# Fitting a nanobody to a helix-turn-helix protein

How does a binder cover a surface where greasy side chains sit among charged and polar ones? The target, an HTH cro/C1-type domain-containing protein, poses this problem with a helix bearing arginines, an isoleucine and amides, followed by a loop with a valine. Everything concluded here about binding comes from computed structures, not measurements.

Target sequence: MSIKEAIDFLKQRGRFDSYAALARAAGMDRIRMQNIRAGVASPSVKEEFALAEACGMKPADAVALLEAAKDPESRSFWKKYSEVFRRPLNAPNRGRLLKA

Starting nanobody: QVQLVESGGGLVQAGGSLRLSCAASGSVSSIASIGWYRQAPGKERELVAAIIISTGNTYYADSVKGRFTISRDNAKNTVYLQMNSLKPEDTAVYYCAAEIKSTGRLYWGQGTQVTVSS

Predicted complex (target, then binder):
Amino acid sequence: MSIKEAIDFLKQRGRFDSYAALARAAGMDRIRMQNIRAGVASPSVKEEFALAEACGMKPADAVALLEAAKDPESRSFWKKYSEVFRRPLNAPNRGRLLKA
Amino acid sequence: QVQLVESGGGLVQAGGSLRLSCAASGSVSSIASIGWYRQAPGKERELVAAIIISTGNTYYADSVKGRFTISRDNAKNTVYLQMNSLKPEDTAVYYCAAEIKSTGRLYWGQGTQVTVSS
């Protein structure tokens, strides 16, 4: 799972209408979010905690997901501390996604 | 801290080319990436192209792929955006920005106007 796909999952889990709205809720600059999703930046641990809070997720789950996406070799380490890896990531059901 | 100085903007006919330069100074070792962004009137600033300093990996927005090339002169701490096959839709103020390794903070240049006439 890429960092972009992890952010897409967080946006959906938090029910945000846009990535700008997600960034605002996490106290992040909109351009910073754009760069992270573009693959030219990685979220800091502080930003990962802020994203977890914005999305109503346990910090351990959001941090583990994003850290494993930043460094796939660390996935086995993060699996020890998060339930997010014990189940497939949820796909959108009939949940509504607003256009960008 | 980091200072960025942009140059190379101007007026050009559709189909023409321009090369933008972004010279970085100050704490340049703290820079993780340098990107080019543009803002057209009434629109939000958007990422156009970026380069990751440690790897040389690049990113391009779909609207500019195949026409724009980002490159870096390692010796001069300067990043270039070569813009070919310019279209009126490319008209915007172009900004370079540096993203800092430890914080993710963005430092912005002053912007340079690019105007593409039909």

Numbering runs sequentially along each chain. Each design changes one nanobody residue in the parent, the best design so far.

Initially, the nanobody's framework meets the target's helix: Y37 and W108 lie against target I31, Y37 hydrogen-bonds to N35, E44 forms a salt bridge with R30, and the backbones of R45 and L47 hydrogen-bond to R30 and Q34, respectively. From CDR3, E99 pairs with target R32 and N35, and L106 touches I31. CDR2 covers the target's V40.

## 1. A50L

Is it correct to say that A50L outperforms the parent in predicted binding? No, it underperforms. Leucine at this CDR2 position touches target V40 as alanine does, but binder I52 loses V40, and binder R45 loses its backbone hydrogen bond to target R30. The extra bulk probably shifts the fit.

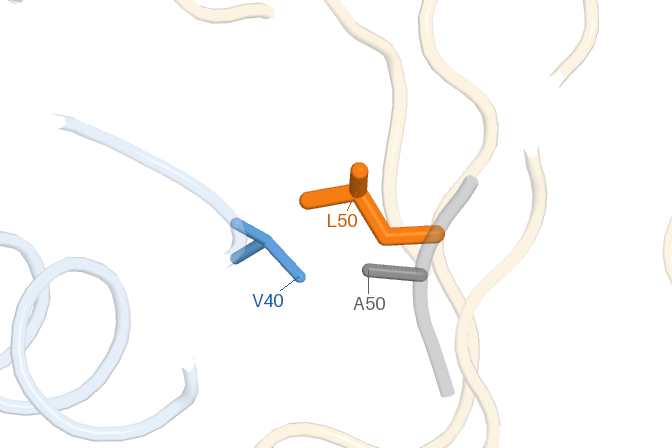
A50L beside target V40, with the old side chain gray, the new one orange and target residues blue. Throughout, dashed lines are the polar contacts of just the one model drawn; the text goes by what most predictions agree on, which may be fewer bonds.

## 2. L106K

Is L106K predicted to be a gain-of-affinity mutation? No, modelled affinity falls sharply. The parent's CDR3 leucine rests on target I31, whereas the lysine design has no reliable placement. A positive charge likely suits neither that hydrocarbon nor the target's neighboring R32.

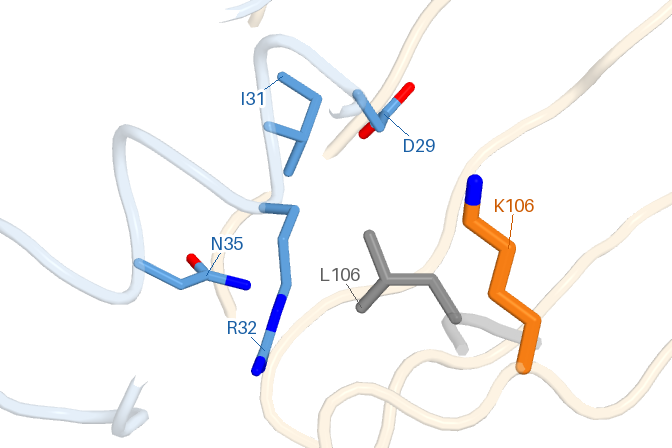
L106K with target D29, I31, R32 and N35.

## 3. Y59F

Does Y59F improve predicted recognition of the target? No, recognition is essentially unaffected. Both rings at this CDR2 position lie against target A38 and V40, suggesting that the hydroxyl contributes little. The parent keeps tyrosine.

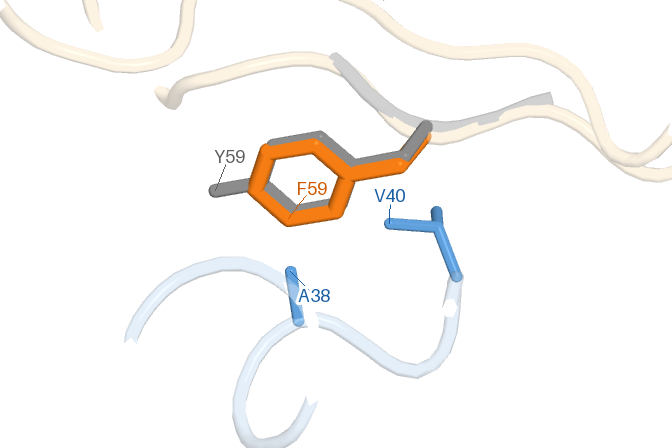
Y59F with target A38 and V40.

## 4. L106T

So if I introduce L106T, does predicted binding go down? Yes, it drops steeply, and no dependable binding arrangement emerges. Threonine is shorter and more polar than leucine. Together with the lysine result, this suggests that target I31 needs a nonpolar partner with enough reach.

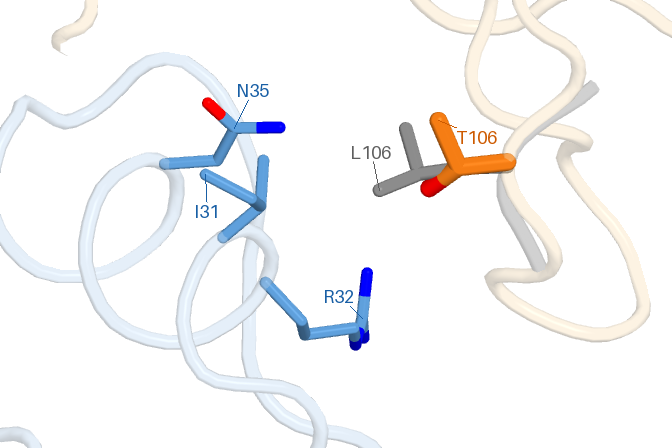
L106T with target I31, R32 and N35.

## 5. I52T

Would it be correct to expect I52T to outperform the parent? No, it is predicted to bind less well. The CDR2 isoleucine sits against target V40, but with threonine the docking becomes uncertain. Threonine keeps the branched shape while offering less hydrocarbon, which probably leaves the valine poorly covered.

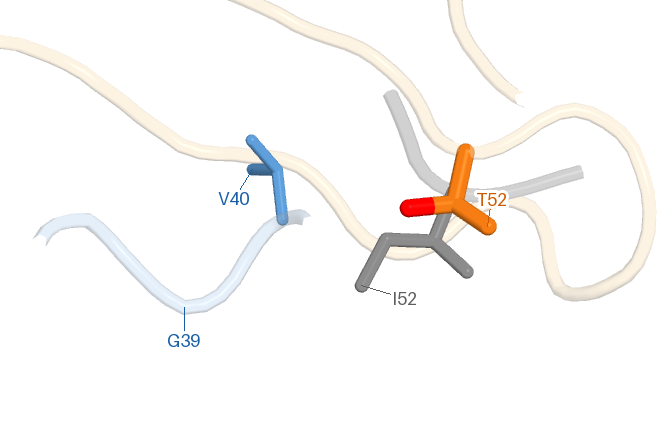
I52T with target G39 and V40.

## 6. I52F

Does I52F bring a gain in computed affinity? No, it brings a large loss. Isoleucine's contact with target V40 gives way to a complex that cannot be modelled with confidence. Hydrophobicity alone seems insufficient here, perhaps because a broad, rigid ring fits badly against the loop.

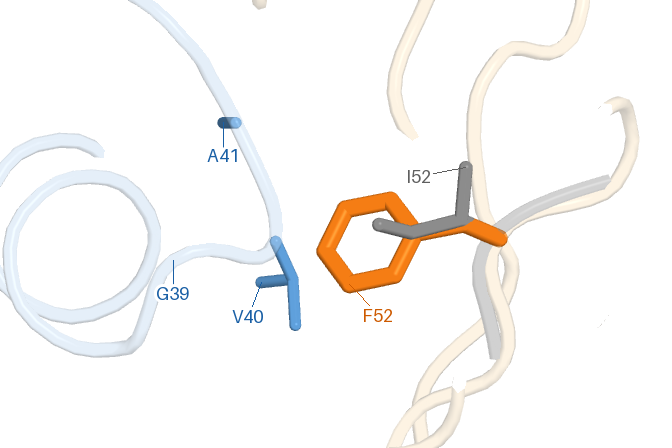
I52F laid onto the parent's pose, with target G39, V40 and A41.

## 7. R105E

Does R105E confer better recognition in the model? No, recognition stays about the same. Neither arginine nor glutamate at this CDR3 position keeps a steady hold on the target, which may explain why reversing the charge matters so little. The parent keeps arginine.

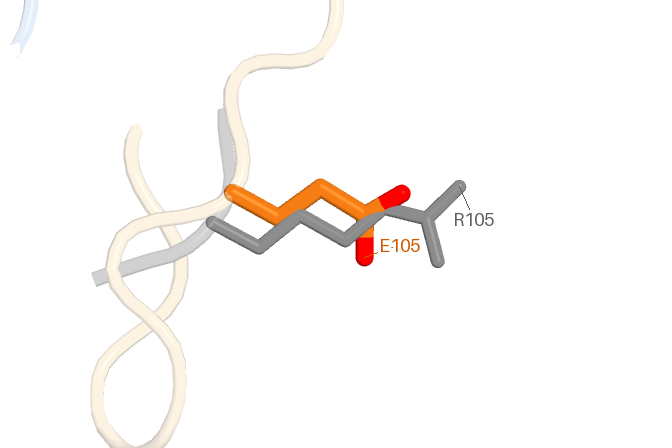
R105E, with no target residue close enough to be drawn.

## 8. I52R

If I introduce I52R, does modelled binding go down? Yes, by a wide margin, and the nanobody's position becomes unclear. A long, charged side chain replaces the compact hydrocarbon against target V40. Valine offers that charge nothing to pair with, a likely reason for the loss.

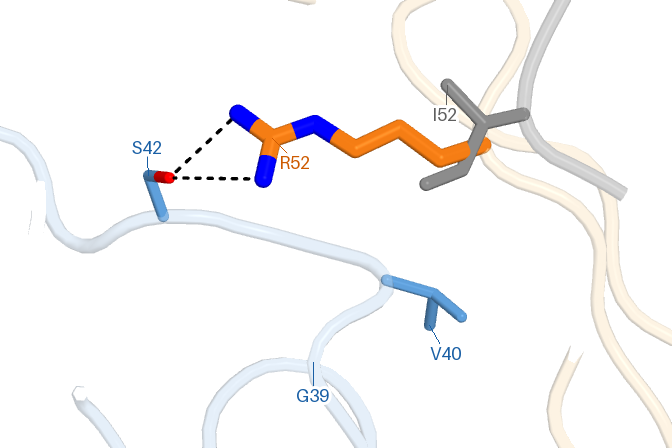
I52R with target G39, V40 and S42.

## 9. Y59W

Is it correct that Y59W beats the parent in predicted binding? No, it falls far behind. Tyrosine lies across target A38 and V40, while the tryptophan design settles into no trustworthy pose. Since phenylalanine is tolerated, the double ring may simply be too large.

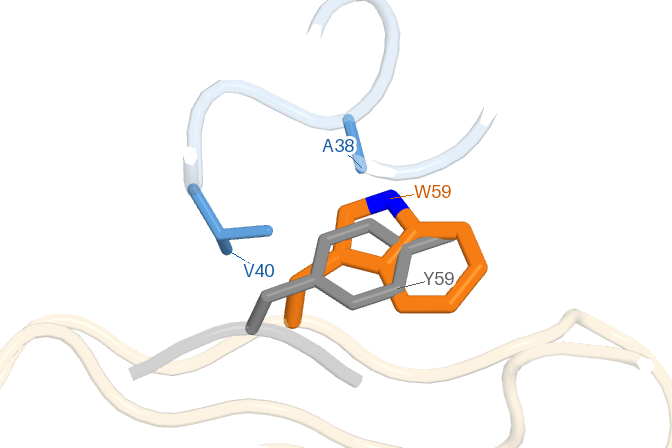
Y59W with target A38 and V40.

## 10. G104W

Is G104W expected to raise affinity? No, it lowers predicted affinity. This CDR3 glycine only grazes target R32, whereas tryptophan presses against both R32 and E47. The added contact does not explain the decline, though covering charged groups with a bulky ring may carry a cost.

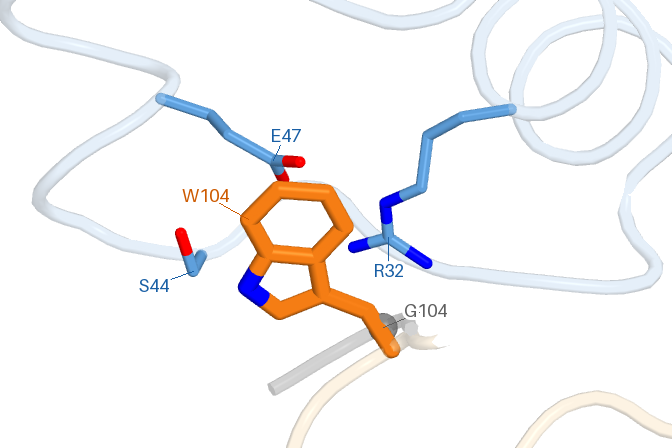
G104W with target R32, S44 and E47.

## 11. A50Y

Does A50Y improve computed recognition? No, recognition worsens greatly. Alanine meets target V40 with just a methyl group, and the tyrosine design cannot be placed with any assurance. As with leucine, the likely problem is lack of room.

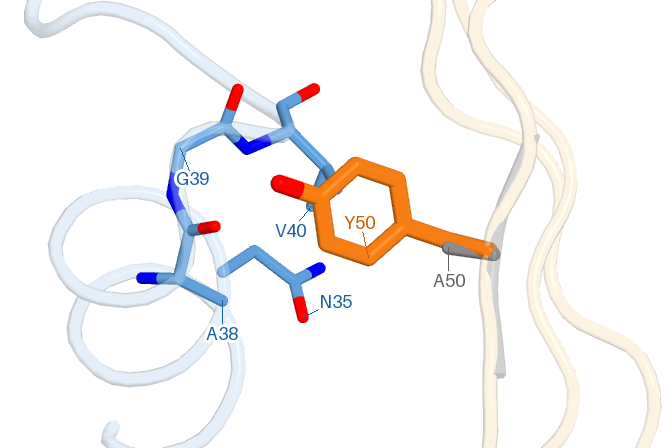
A50Y laid onto the parent's pose, with target N35, A38, G39 and V40.

## 12. Y59L

With Y59L, does predicted binding go down? Yes, it drops. Without the ring that covers target A38 and V40, the binding arrangement is in doubt. Leucine is nonpolar but not flat, so the substitutions here point to a preference for a single aromatic ring.

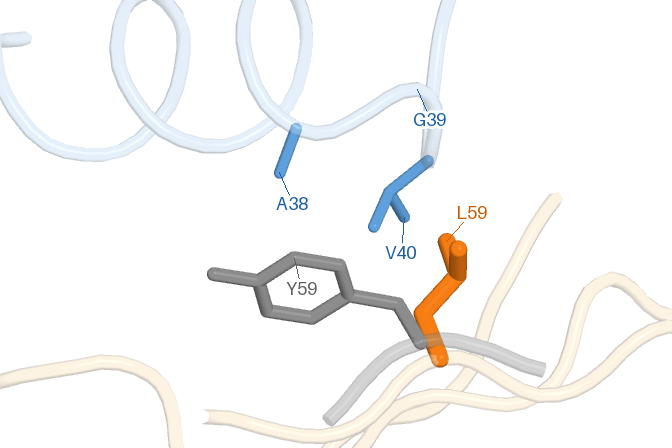
Y59L with target A38, G39 and V40.

## 13. S33A

Is it fair to say that S33A outperforms the parent in modelled binding? No, it underperforms badly. This CDR1 serine just brushes target V40, yet the alanine design has no well-defined pose. So faint a contact does not account for so large a loss.

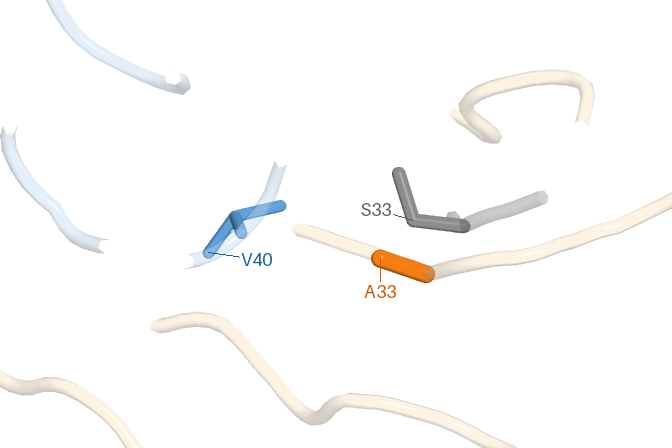
S33A with target V40.

## 14. A50P

Is A50P a predicted gain-of-affinity mutation? No, expected affinity is much lower. Alanine nestles against target V40, while proline leaves the docking unresolved. Proline is fairly small, but it restricts the backbone and removes an amide hydrogen, which may distort this part of CDR2.

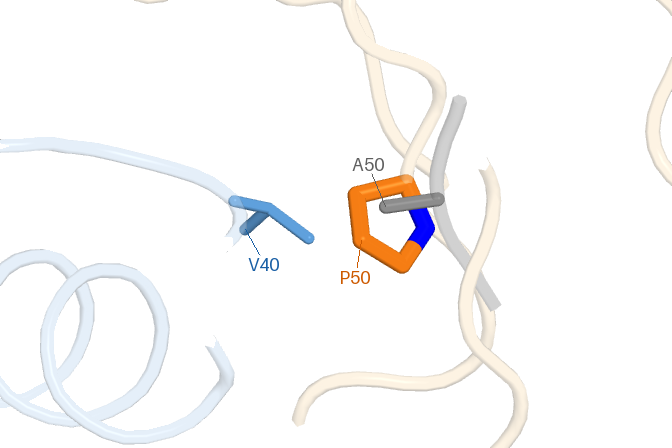
A50P with target V40.

## 15. A50R

Does A50R confer improved recognition in the prediction? No, recognition is far poorer, with no convincing arrangement of the complex. Arginine brings both bulk and charge to the spot where alanine touches target V40, and probably neither can be accommodated.

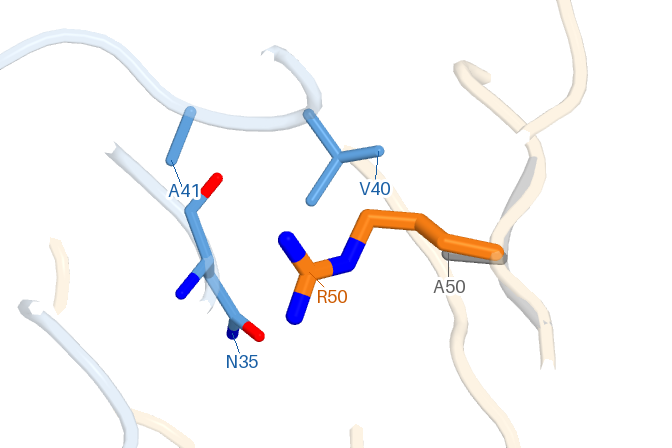
A50R laid onto the parent's pose, with target N35, V40 and A41.

## 16. G104N

So with G104N, does computed binding go down? No, it goes up. Where glycine barely reaches target R32, asparagine rests against it. Unlike tryptophan, a modest polar side chain may fill the space while remaining compatible with the charged surroundings. This design becomes the parent.

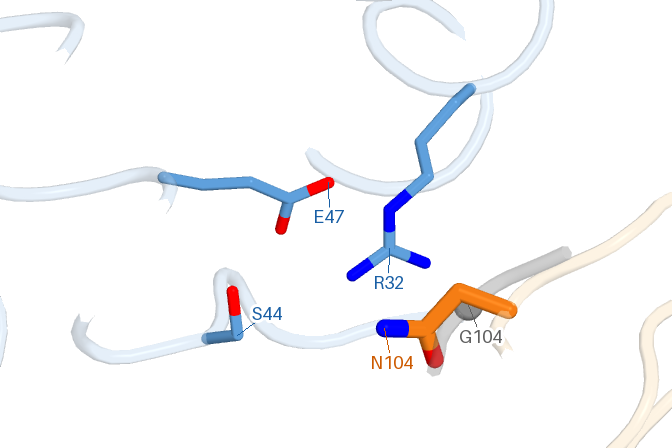
G104N with target R32, S44 and E47.

## 17. S33P

Is it correct to say that adding S33P outperforms the G104N parent? Yes, it is predicted to bind better. Proline turns serine's glancing touch on target V40 into real packing. Elsewhere, binder E99 now packs against target N35, and binder L106 reaches target D29. Because alanine fares poorly here, albeit in the earlier parent, the benefit probably reflects the ring's shape or backbone restraint more than loss of the hydroxyl. Both mutations are carried forward.

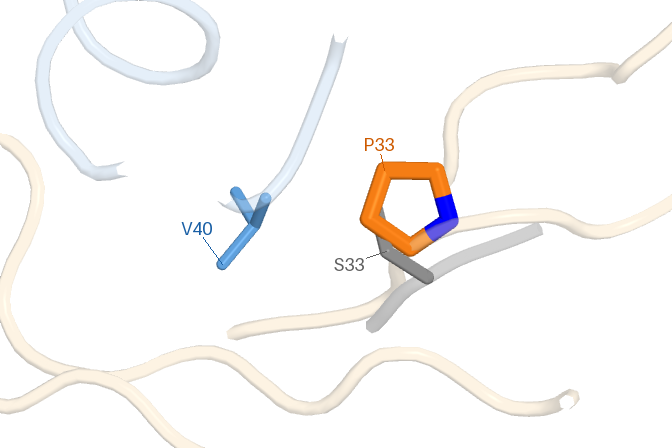
S33P with target V40.

## 18. I52L

Does I52L yield a gain in predicted affinity? No, affinity is roughly unchanged. Leucine lies against target V40 as isoleucine does, suggesting that an aliphatic side chain of this size works with either branching pattern. The parent keeps isoleucine.

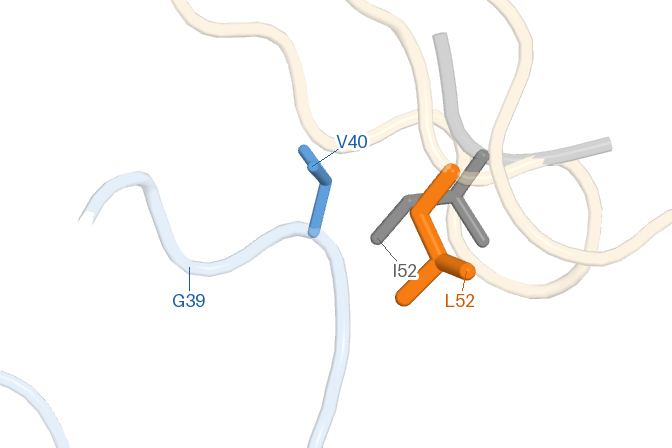
I52L with target G39 and V40.

## What this target wants

The best design overall is S33P/G104N. It is predicted to bind far better than the starting nanobody, with moderate confidence in the modelled interface.

Final sequence: QVQLVESGGGLVQAGGSLRLSCAASGSVSSIAPIGWYRQAPGKERELVAAIIISTGNTYYADSVKGRFTISRDNAKNTVYLQMNSLKPEDTAVYYCAAEIKSTNRLYWGQGTQVTVSS

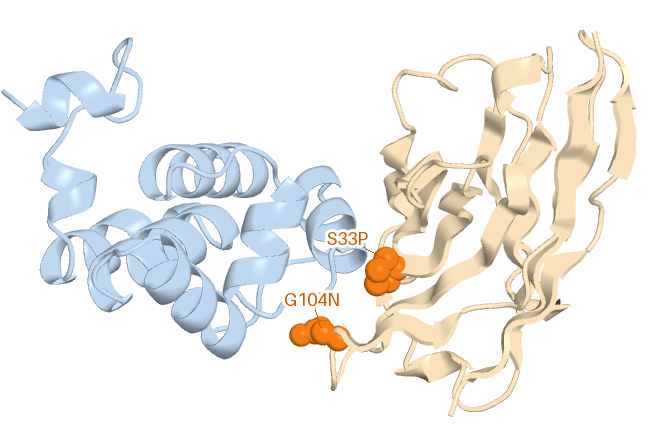
The final complex, with the target pale blue, the nanobody pale orange and the S33P/G104N side chains as orange spheres.

Around target V40, the predictions favor closely fitted nonpolar side chains: proline at binder position 33, alanine at 50, and isoleucine or leucine at 52. Position 59 prefers tyrosine or phenylalanine, and in the final design its ring rests on target A38.

Along the target's helix, they favor leucine at binder position 106 against I31 and a modest polar residue, asparagine, at 104 against R32. The binder's Y37 and W108 also cover I31, E44 and E99 form salt bridges with R30 and R32, and Y37, E99 and the R45 and L47 backbones supply hydrogen bonds. These supporting residues are never varied, so their importance is inferred from contacts alone.

The predictions disfavor bulk or proline at binder position 50, polar, charged or aromatic replacements at 52, lysine or threonine at 106, tryptophan at 59 or 104, leucine at 59 and alanine at 33. Matching size, shape and polarity appears to matter more than simply touching more of the target.